# A nanobody against an IrrE N-terminal-like domain

The binder, a nanobody, covers a largely helical surface of an IrrE N-terminal-like domain-containing protein, where acidic side chains lie among basic, aromatic and aliphatic ones. All structures and effects described here are predictions, and none comes from a binding measurement.

Target sequence: MIRQRFILSKYDWNCMVYYAVDTYYTEEILDYMHSIGCDGNMLRTAYDNINSGNLNTGVTYSNFGTRETVMVIALTSSPKEFAKSWRHECGHMATHICQALGIDPYGEEIQYIGDDIVEKTWEYAKSLLCECDCCKNKVKHLIR

Starting nanobody: EVQLVESGGGLVQAGGSLRLSCVASGITLSGSLMAWYRQPPGNERDWVATIARRSPYYADSVKGRFTVSRDNAKNTLYLQMNSLEPEDTATYYCWDNDKRIWGQGTLVTVSS

Computed backbone of the complex, before any changes:
Amino acid sequence: MIRQRFILSKYDWNCMVYYAVDTYYTEEILDYMHSIGCDGNMLRTAYDNINSGNLNTGVTYSNFGTRETVMVIALTSSPKEFAKSWRHECGHMATHICQALGIDPYGEEIQYIGDDIVEKTWEYAKSLLCECDCCKNKVKHLIR
Amino acid sequence: EVQLVESGGGLVQAGGSLRLSCVASGITLSGSLMAWYRQPPGNERDWVATIARRSPYYADSVKGRFTVSRDNAKNTLYLQMNSLEPEDTATYYCWDNDKRIWGQGTLVTVSS
């Protein structure tokens, strides 16, 4: 599992991203989600998703009050499936930021939020978008 | 038949303590995500606490007062409730997330 923290400074928004997640990491991720306010049925739903063992899935939880997000991208069956999962979860985070800050989700700003998330996550995501031996080896070193 | 049976409920004064038990039969609790919920009179069922394989999680209203634990040898889930308040009055239910089953509930009444 790869772990990344970043801040979207324009929005004072804190994000934790977990990449290449399998069931071994379920409780580490639940611990973090709970620490930022995920509880009850939301925590149970996150458990079901993360602990399912299903490929090509993900979870995004945000605490609007504290401006915090956890993004979880499970193991994927191909770089194309990673691109889809990554785009999908980034879309959730952008929507959550719009909801929390009263930004029109039908305007242009949600697109710029999405661009900022892509820029912040690119250095990790780019190695998961490729099947070459170089990128596979880089991913192996990052999972440590 | 697969069952969860709660016990340990009763009448207690504010500031008192109770320990609830949830005994499983026909299933093994080890490795399951287990939870306690409560239903106050005339209200929806509210989440209280969850225990995964090792880590416990608590609703803010009970954090520091309630402790969830599991004894795999006895196939039993526990809820230790300390510093009870009248707002804790509810029927308490055990939930096994992996099997998707509820217990029948045990009533807790906290008097002032």
């Amino acid at each position: 599992m790869i772990r990344q923290r970043f801040i979207l400074s324009k929005y004072d928004w804190n994000c934790m991203v977990y990449y290449a997640v399998d069931t071994y990491y379920t409780e580490e991720i639940l611990d973090y989600m709970h620490s930022i306010g995920c509880d009850g049925n939301m925590l149970r739903t996150a458990y079901d998703n993360i602990n399912s063992g299903n490929l090509n899935t993900g979870v995004t939880y945000s605490n609007f009050g504290t401006r915090e997000t956890v993004m979880v991208i499970a193991l994927t069956s191909s770089p194309k499936e990673f691109a889809k999962s990554w785009r999908h979860e980034c879309g959730h985070m952008a929507t959550h930021i719009c909801q929390a800050l009263g930004i029109d989700p039908y305007g242009e700003e949600i697109q710029y939020i999405g661009d900022d998330i892509v820029e912040k996550t690119w250095e990790y995501a780019k190695s998961l978008l490729c099947e070459c031996d170089c990128c596979k080896n880089k991913v192996k070193h990052l999972i440590r | 038949e697969v069952q969860l049976v709660e016990s340990g409920g009763g009448l207690v004064q504010a500031g008192g303590s109770l320990r609830l038990s949830c005994v499983a039969s026909g299933i093994t609790l080890s490795g399951s995500l287990m939870a306690w919920y409560r239903q106050p009179p005339g209200n929806e069922r509210d989440w209280v606490a969850t225990i995964a394989r090792r880590s416990p999680y608590y609703a803010d209203s009970v954090k520091g007062r309630f402790t969830v634990s599991r004894d795999n040898a006895k196939n039993t889930l526990y809820l230790q409730m300390n510093s009870l308040e009248p707002e804790d009055t509810a029927t308490y239910y055990c939930w096994d997330n992996d099997k998707r089953i509820w217990g029948q509930g045990t009533l807790v009444t906290v008097s002032s």

Numbering is sequential along each chain, without an antibody scheme. The binder's CDR2 loop lies along the target helix bearing E27, L30, D31 and H34, while CDR1 and CDR3 face the helix bearing L43, R44, Y47 and D48. Each variant is built from and compared with the running best, initially the starting design. Replacements are always in the binder.

## CDR3 and CDR2 across the two helices

Y57Q/N97Q is predicted to weaken binding greatly. In CDR2, Y57 lies against target L30, D31, H34 and L43 and hydrogen-bonds to D31; in CDR3, N97 hydrogen-bonds to target D48. Glutamine keeps an amide at 97 but cannot supply a broad ring at 57. The variant has no reliable pose, so its contacts are unknown.

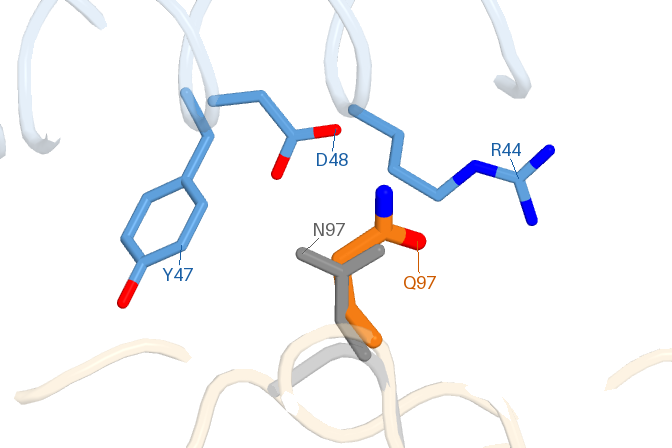
N97Q overlaid on the earlier pose near target R44, Y47 and D48, with the old side chain gray, the new one orange and target residues blue. These views use one predicted model apiece and draw its polar contacts as dashes; only those that persist from model to model count as bonds in the text.

With N97F/R100E, both in CDR3, predicted affinity falls sharply, and the binding position is uncertain. Phenylalanine cannot make N97's hydrogen bond to target D48, and glutamate puts a like charge where R100 forms a salt bridge with that same acid. Either could be costly.

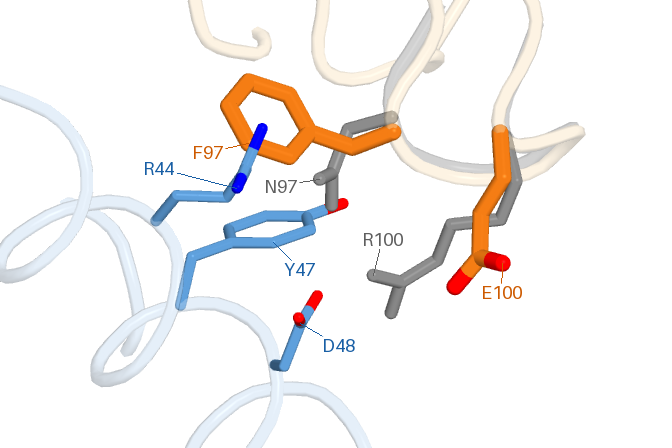
N97F/R100E overlaid on the earlier pose near target R44, Y47 and D48.

S55W/N97L is predicted to be strongly deleterious, with no dependable pose. The small S55 of CDR2 hydrogen-bonds to target E27 and D31, where tryptophan may not fit. Leucine resembles N97 in size but has no polar group for target D48.

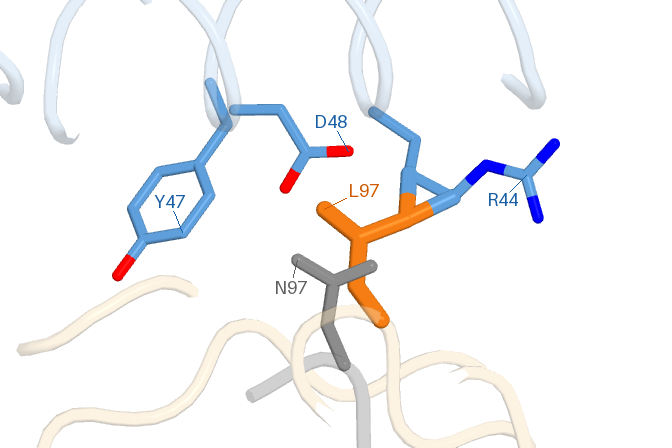
N97L beside target R44, Y47 and D48.

Predicted affinity decreases with W95D/D98Q in CDR3. W95 only grazes target R44, whereas D95 forms a salt bridge with it; Q98 loses D98's faint contact with target Y47. Elsewhere, binder W47 and T50 gain packing, but S55's hydrogen bond to target D31 and R100's salt bridge to target D48 disappear. These losses may outweigh the new charge pair.

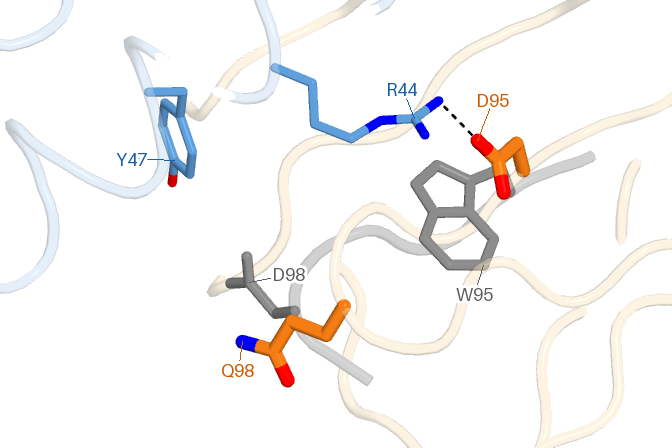
W95D/D98Q beside target R44 and Y47.

## CDR2 along D31 and H34

Y57K/Y58S is predicted to weaken binding severely, leaving the pose unresolved. Binder Y58 bonds to target H34 through its backbone, which serine could also do. Lysine might complement target D31, but its thin chain is probably a poor substitute for the Y57 ring.

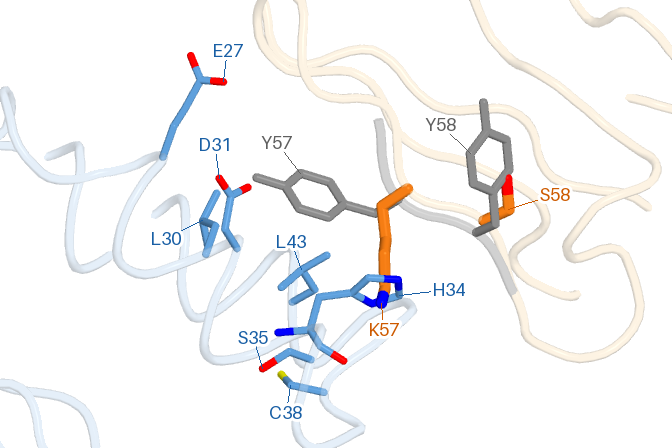
Y57K/Y58S overlaid on the earlier pose near target L30, D31, H34 and L43.

For S55R/Y57R, predicted affinity is far lower, and the binder cannot be placed reliably. Arginines seem to suit target E27 and D31, yet they replace the serine's short hydrogen bonds and the tyrosine's packing. Opposite charge alone appears insufficient here.

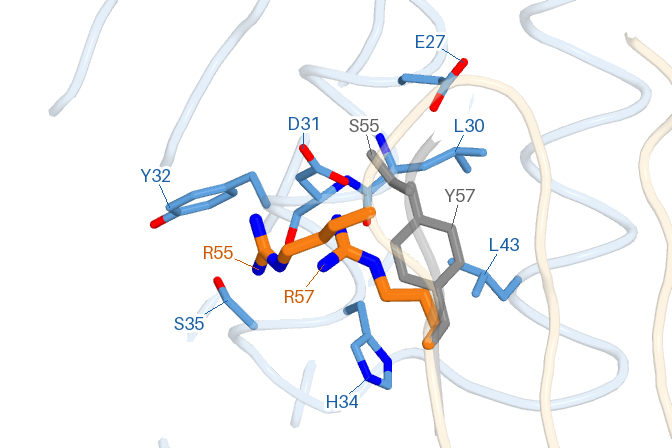
S55R/Y57R overlaid on the earlier pose near target E27, L30, D31 and H34.

Y57F/Y58F, which removes both hydroxyls, is predicted to be deleterious. F57 keeps the ring's packing and F58 the backbone bond to target H34, but the hydrogen bond from position 57 to target D31 is gone. That loss is the likeliest cause, although binder R100 also moves away from the like-charged target R44.

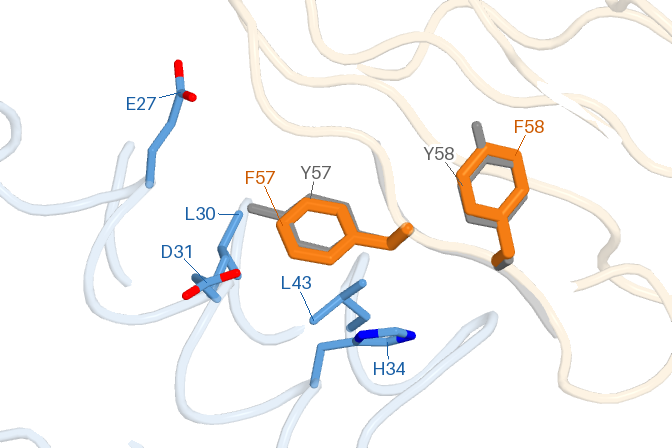
Y57F/Y58F beside target L30, D31, H34 and L43.

## The loops around Y47 and E27

L33F/N97Q is predicted to strengthen binding, and it becomes the running best. In CDR1, L33 touches only target Y47, while F33 also reaches L30, L43 and R44. The longer Q97 hydrogen-bonds to target R44 as well as D48 and rests against Y47. Binder R54 also gains a salt bridge to target E27.

Either replacement could supply the gain. Since N97Q is tolerated here, Y57Q is the likelier problem in the first variant.

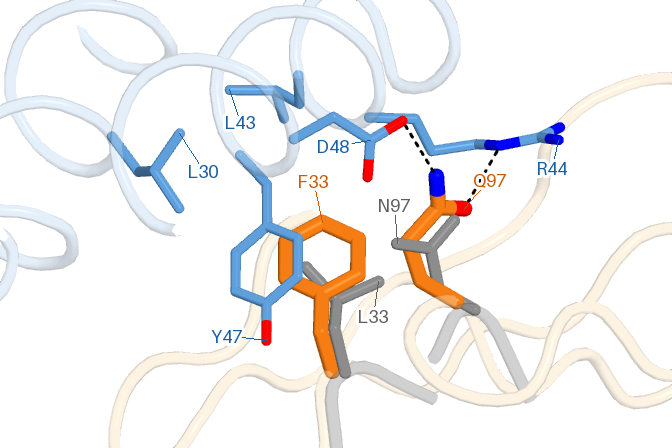
L33F/N97Q beside target L30, L43, R44, Y47 and D48.

With A52L/R54K in CDR2, predicted affinity increases, and both replacements are carried forward. A52 touches only target E27; leucine extends to Y47, plausibly filling space between the helices. K54 gives up R54's salt bridge and backbone bond to target E27, but binder R53 now makes a salt bridge there, which may compensate.

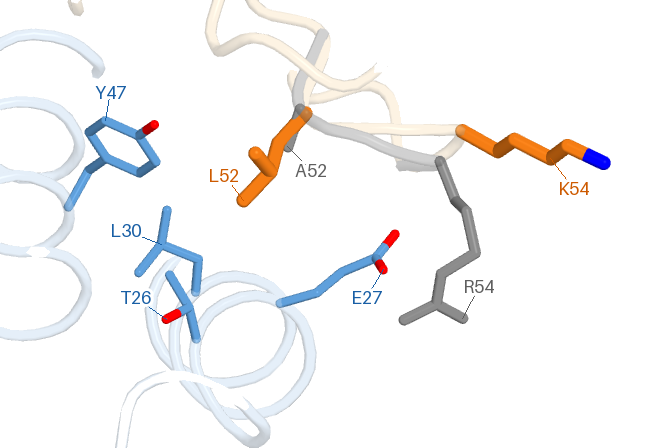
A52L/R54K beside target T26, E27, L30 and Y47.

K54H/D98R is predicted to weaken binding markedly, and no trustworthy pose emerges. K54 has little contact with target E27, whereas in the running best D98 touches and hydrogen-bonds to target Y47. A long, positive arginine may disrupt that arrangement, though histidine could contribute too.

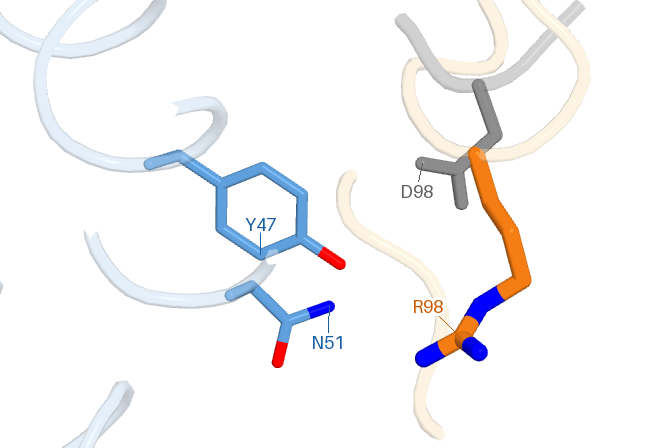
D98R beside target Y47 and N51.

Predicted affinity drops steeply with Y57N/Q97R, whose binding position is uncertain. Asparagine is too small to cover Y57's patch around target L30 and L43. The Q97 amide can both donate and accept hydrogen bonds, suiting target D48 and R44 together; arginine could repel R44.

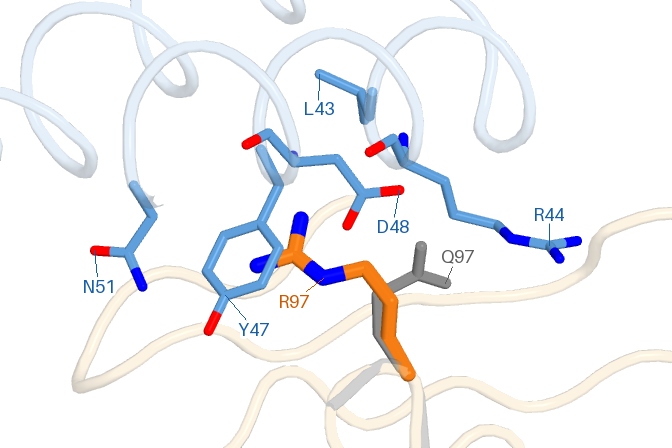
Q97R overlaid on the earlier pose near target R44, Y47 and D48.

F33P/Q97R is predicted to be highly deleterious, again without a settled pose. Besides the possible repulsion from target R44 at position 97, proline removes the F33 ring from target L30, L43, R44 and Y47 and constrains the CDR1 backbone.

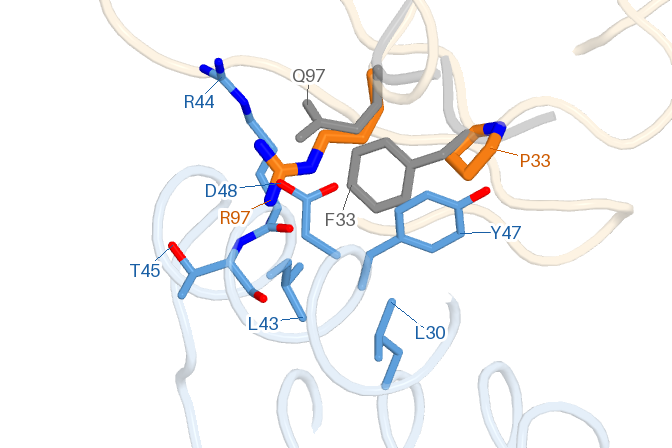
F33P/Q97R overlaid on the earlier pose near target L43, R44, Y47 and D48.

For S32R/F33L in CDR1, predicted affinity is higher, making this the running best. Neither residue at 32 has a lasting target contact, and the restored L33 touches only target Y47. Meanwhile binder L52 gains contact with target T26 and L30. The smaller residue at 33 may let L52 settle in, but an indirect effect of R32 cannot be excluded.

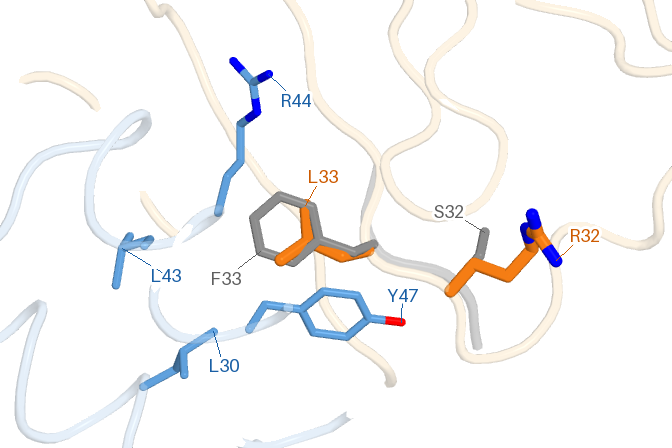
S32R/F33L near target L30, L43, R44 and Y47.

## The edges of the site and the space between the helices

R53H/Y58Q in CDR2 is predicted to weaken binding. R53 now hydrogen-bonds to the backbone of target T23; the shorter histidine keeps contact with target E27 but loses that bond. Position 58 only brushes target H34 before and after, so the lost bond is the more evident explanation.

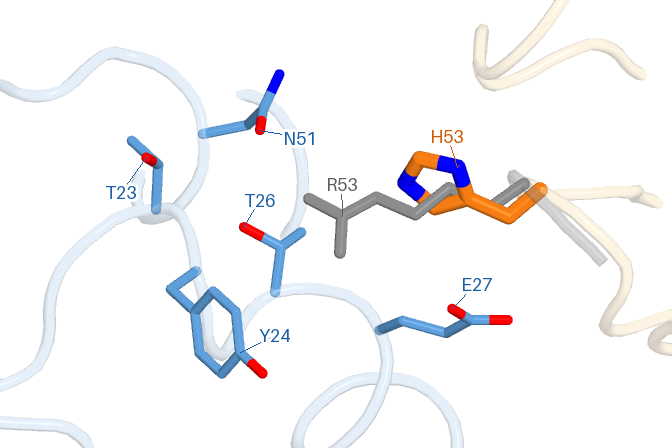
R53H beside target T23, T26 and E27.

With L33G/D98E, predicted affinity decreases greatly, and the pose is in doubt. Both original residues touch target Y47. Glycine removes the side chain and may loosen CDR1, while glutamate keeps the charge but may be too long for D98's hydrogen bond.

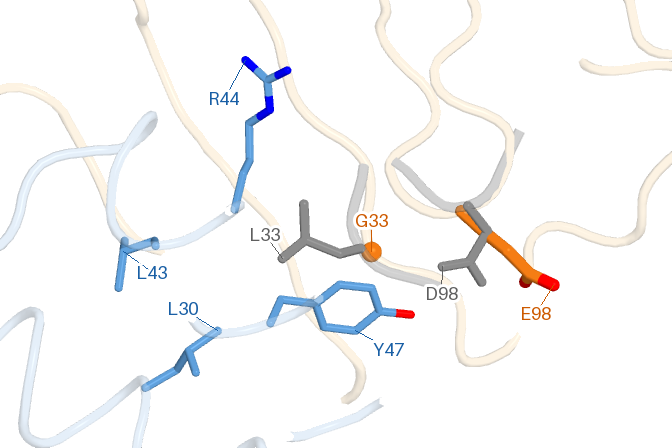
L33G/D98E overlaid on the earlier pose near target R44 and Y47.

Q97E/D98L is predicted to be very deleterious and yields no credible pose. Glutamate has the shape of Q97 but brings negative charge beside target D48, and leucine cannot reproduce D98's hydrogen bond to target Y47.

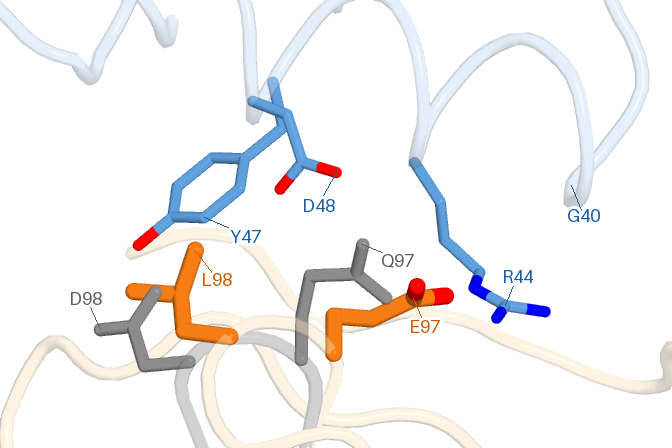
Q97E/D98L overlaid on the earlier pose near target R44, Y47 and D48.

Predicted affinity is much lower for L52I/Y58R. Isoleucine, branched closer to the backbone, keeps target L30 and Y47 but loses T26 and E27, and binder S55 loses its bond to target D31. R58, like Y58, only skims target H34. New contacts from binder L33, W47 and R53 apparently do not compensate, suggesting that side-chain shape matters at 52.

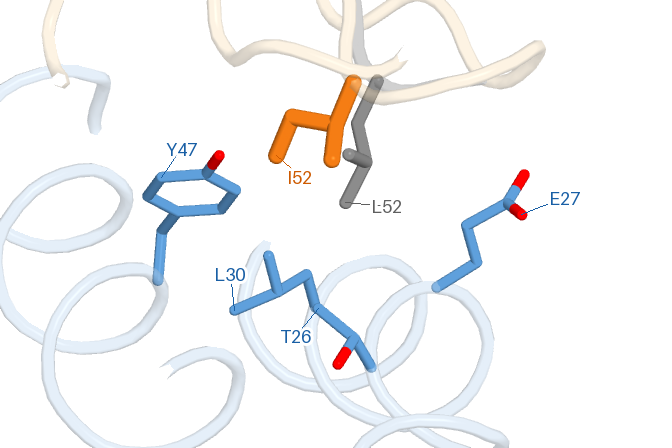
L52I beside target T26, E27, L30 and Y47.

## What this surface asks of a binder

The best design overall carries S32R/A52L/R54K/N97Q relative to the start. Its predicted affinity is much higher, and its interface is modelled with confidence.

Final nanobody: EVQLVESGGGLVQAGGSLRLSCVASGITLSGRLMAWYRQPPGNERDWVATILRKSPYYADSVKGRFTVSRDNAKNTLYLQMNSLEPEDTATYYCWDQDKRIWGQGTLVTVSS

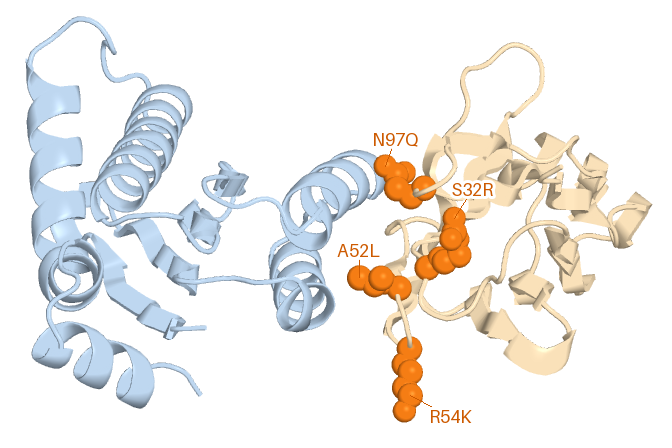
The final complex, with the target pale blue, the binder pale orange and side chains that differ from the start as orange spheres.

Because replacements come in pairs, preferences at single positions remain inferences. In CDR2, the predictions favor leucine at 52 between the helices, a long hydrogen-bond donor at 53 for target T23, and a small hydroxyl at 55 for target E27 and D31. At 57 they favor tyrosine, whose ring covers target L30, H34 and L43 while its hydroxyl can reach D31.

In CDR3, they favor a neutral amide at 97 between target R44 and D48, aspartate at 98 for target Y47, and arginine at 100 for D48. Position 33 in CDR1 suits a hydrophobic side chain against target Y47, with leucine apparently sufficient once L52 is present. Framework Y37 and W47, never varied, support the interface along target D39 to R44.

The predictions argue against bulk at 55, loss of the ring or hydroxyl at 57, charged or purely nonpolar residues at 97, and glycine or proline at 33. They also discourage trading existing hydrogen bonds and close packing for a charge that merely looks complementary.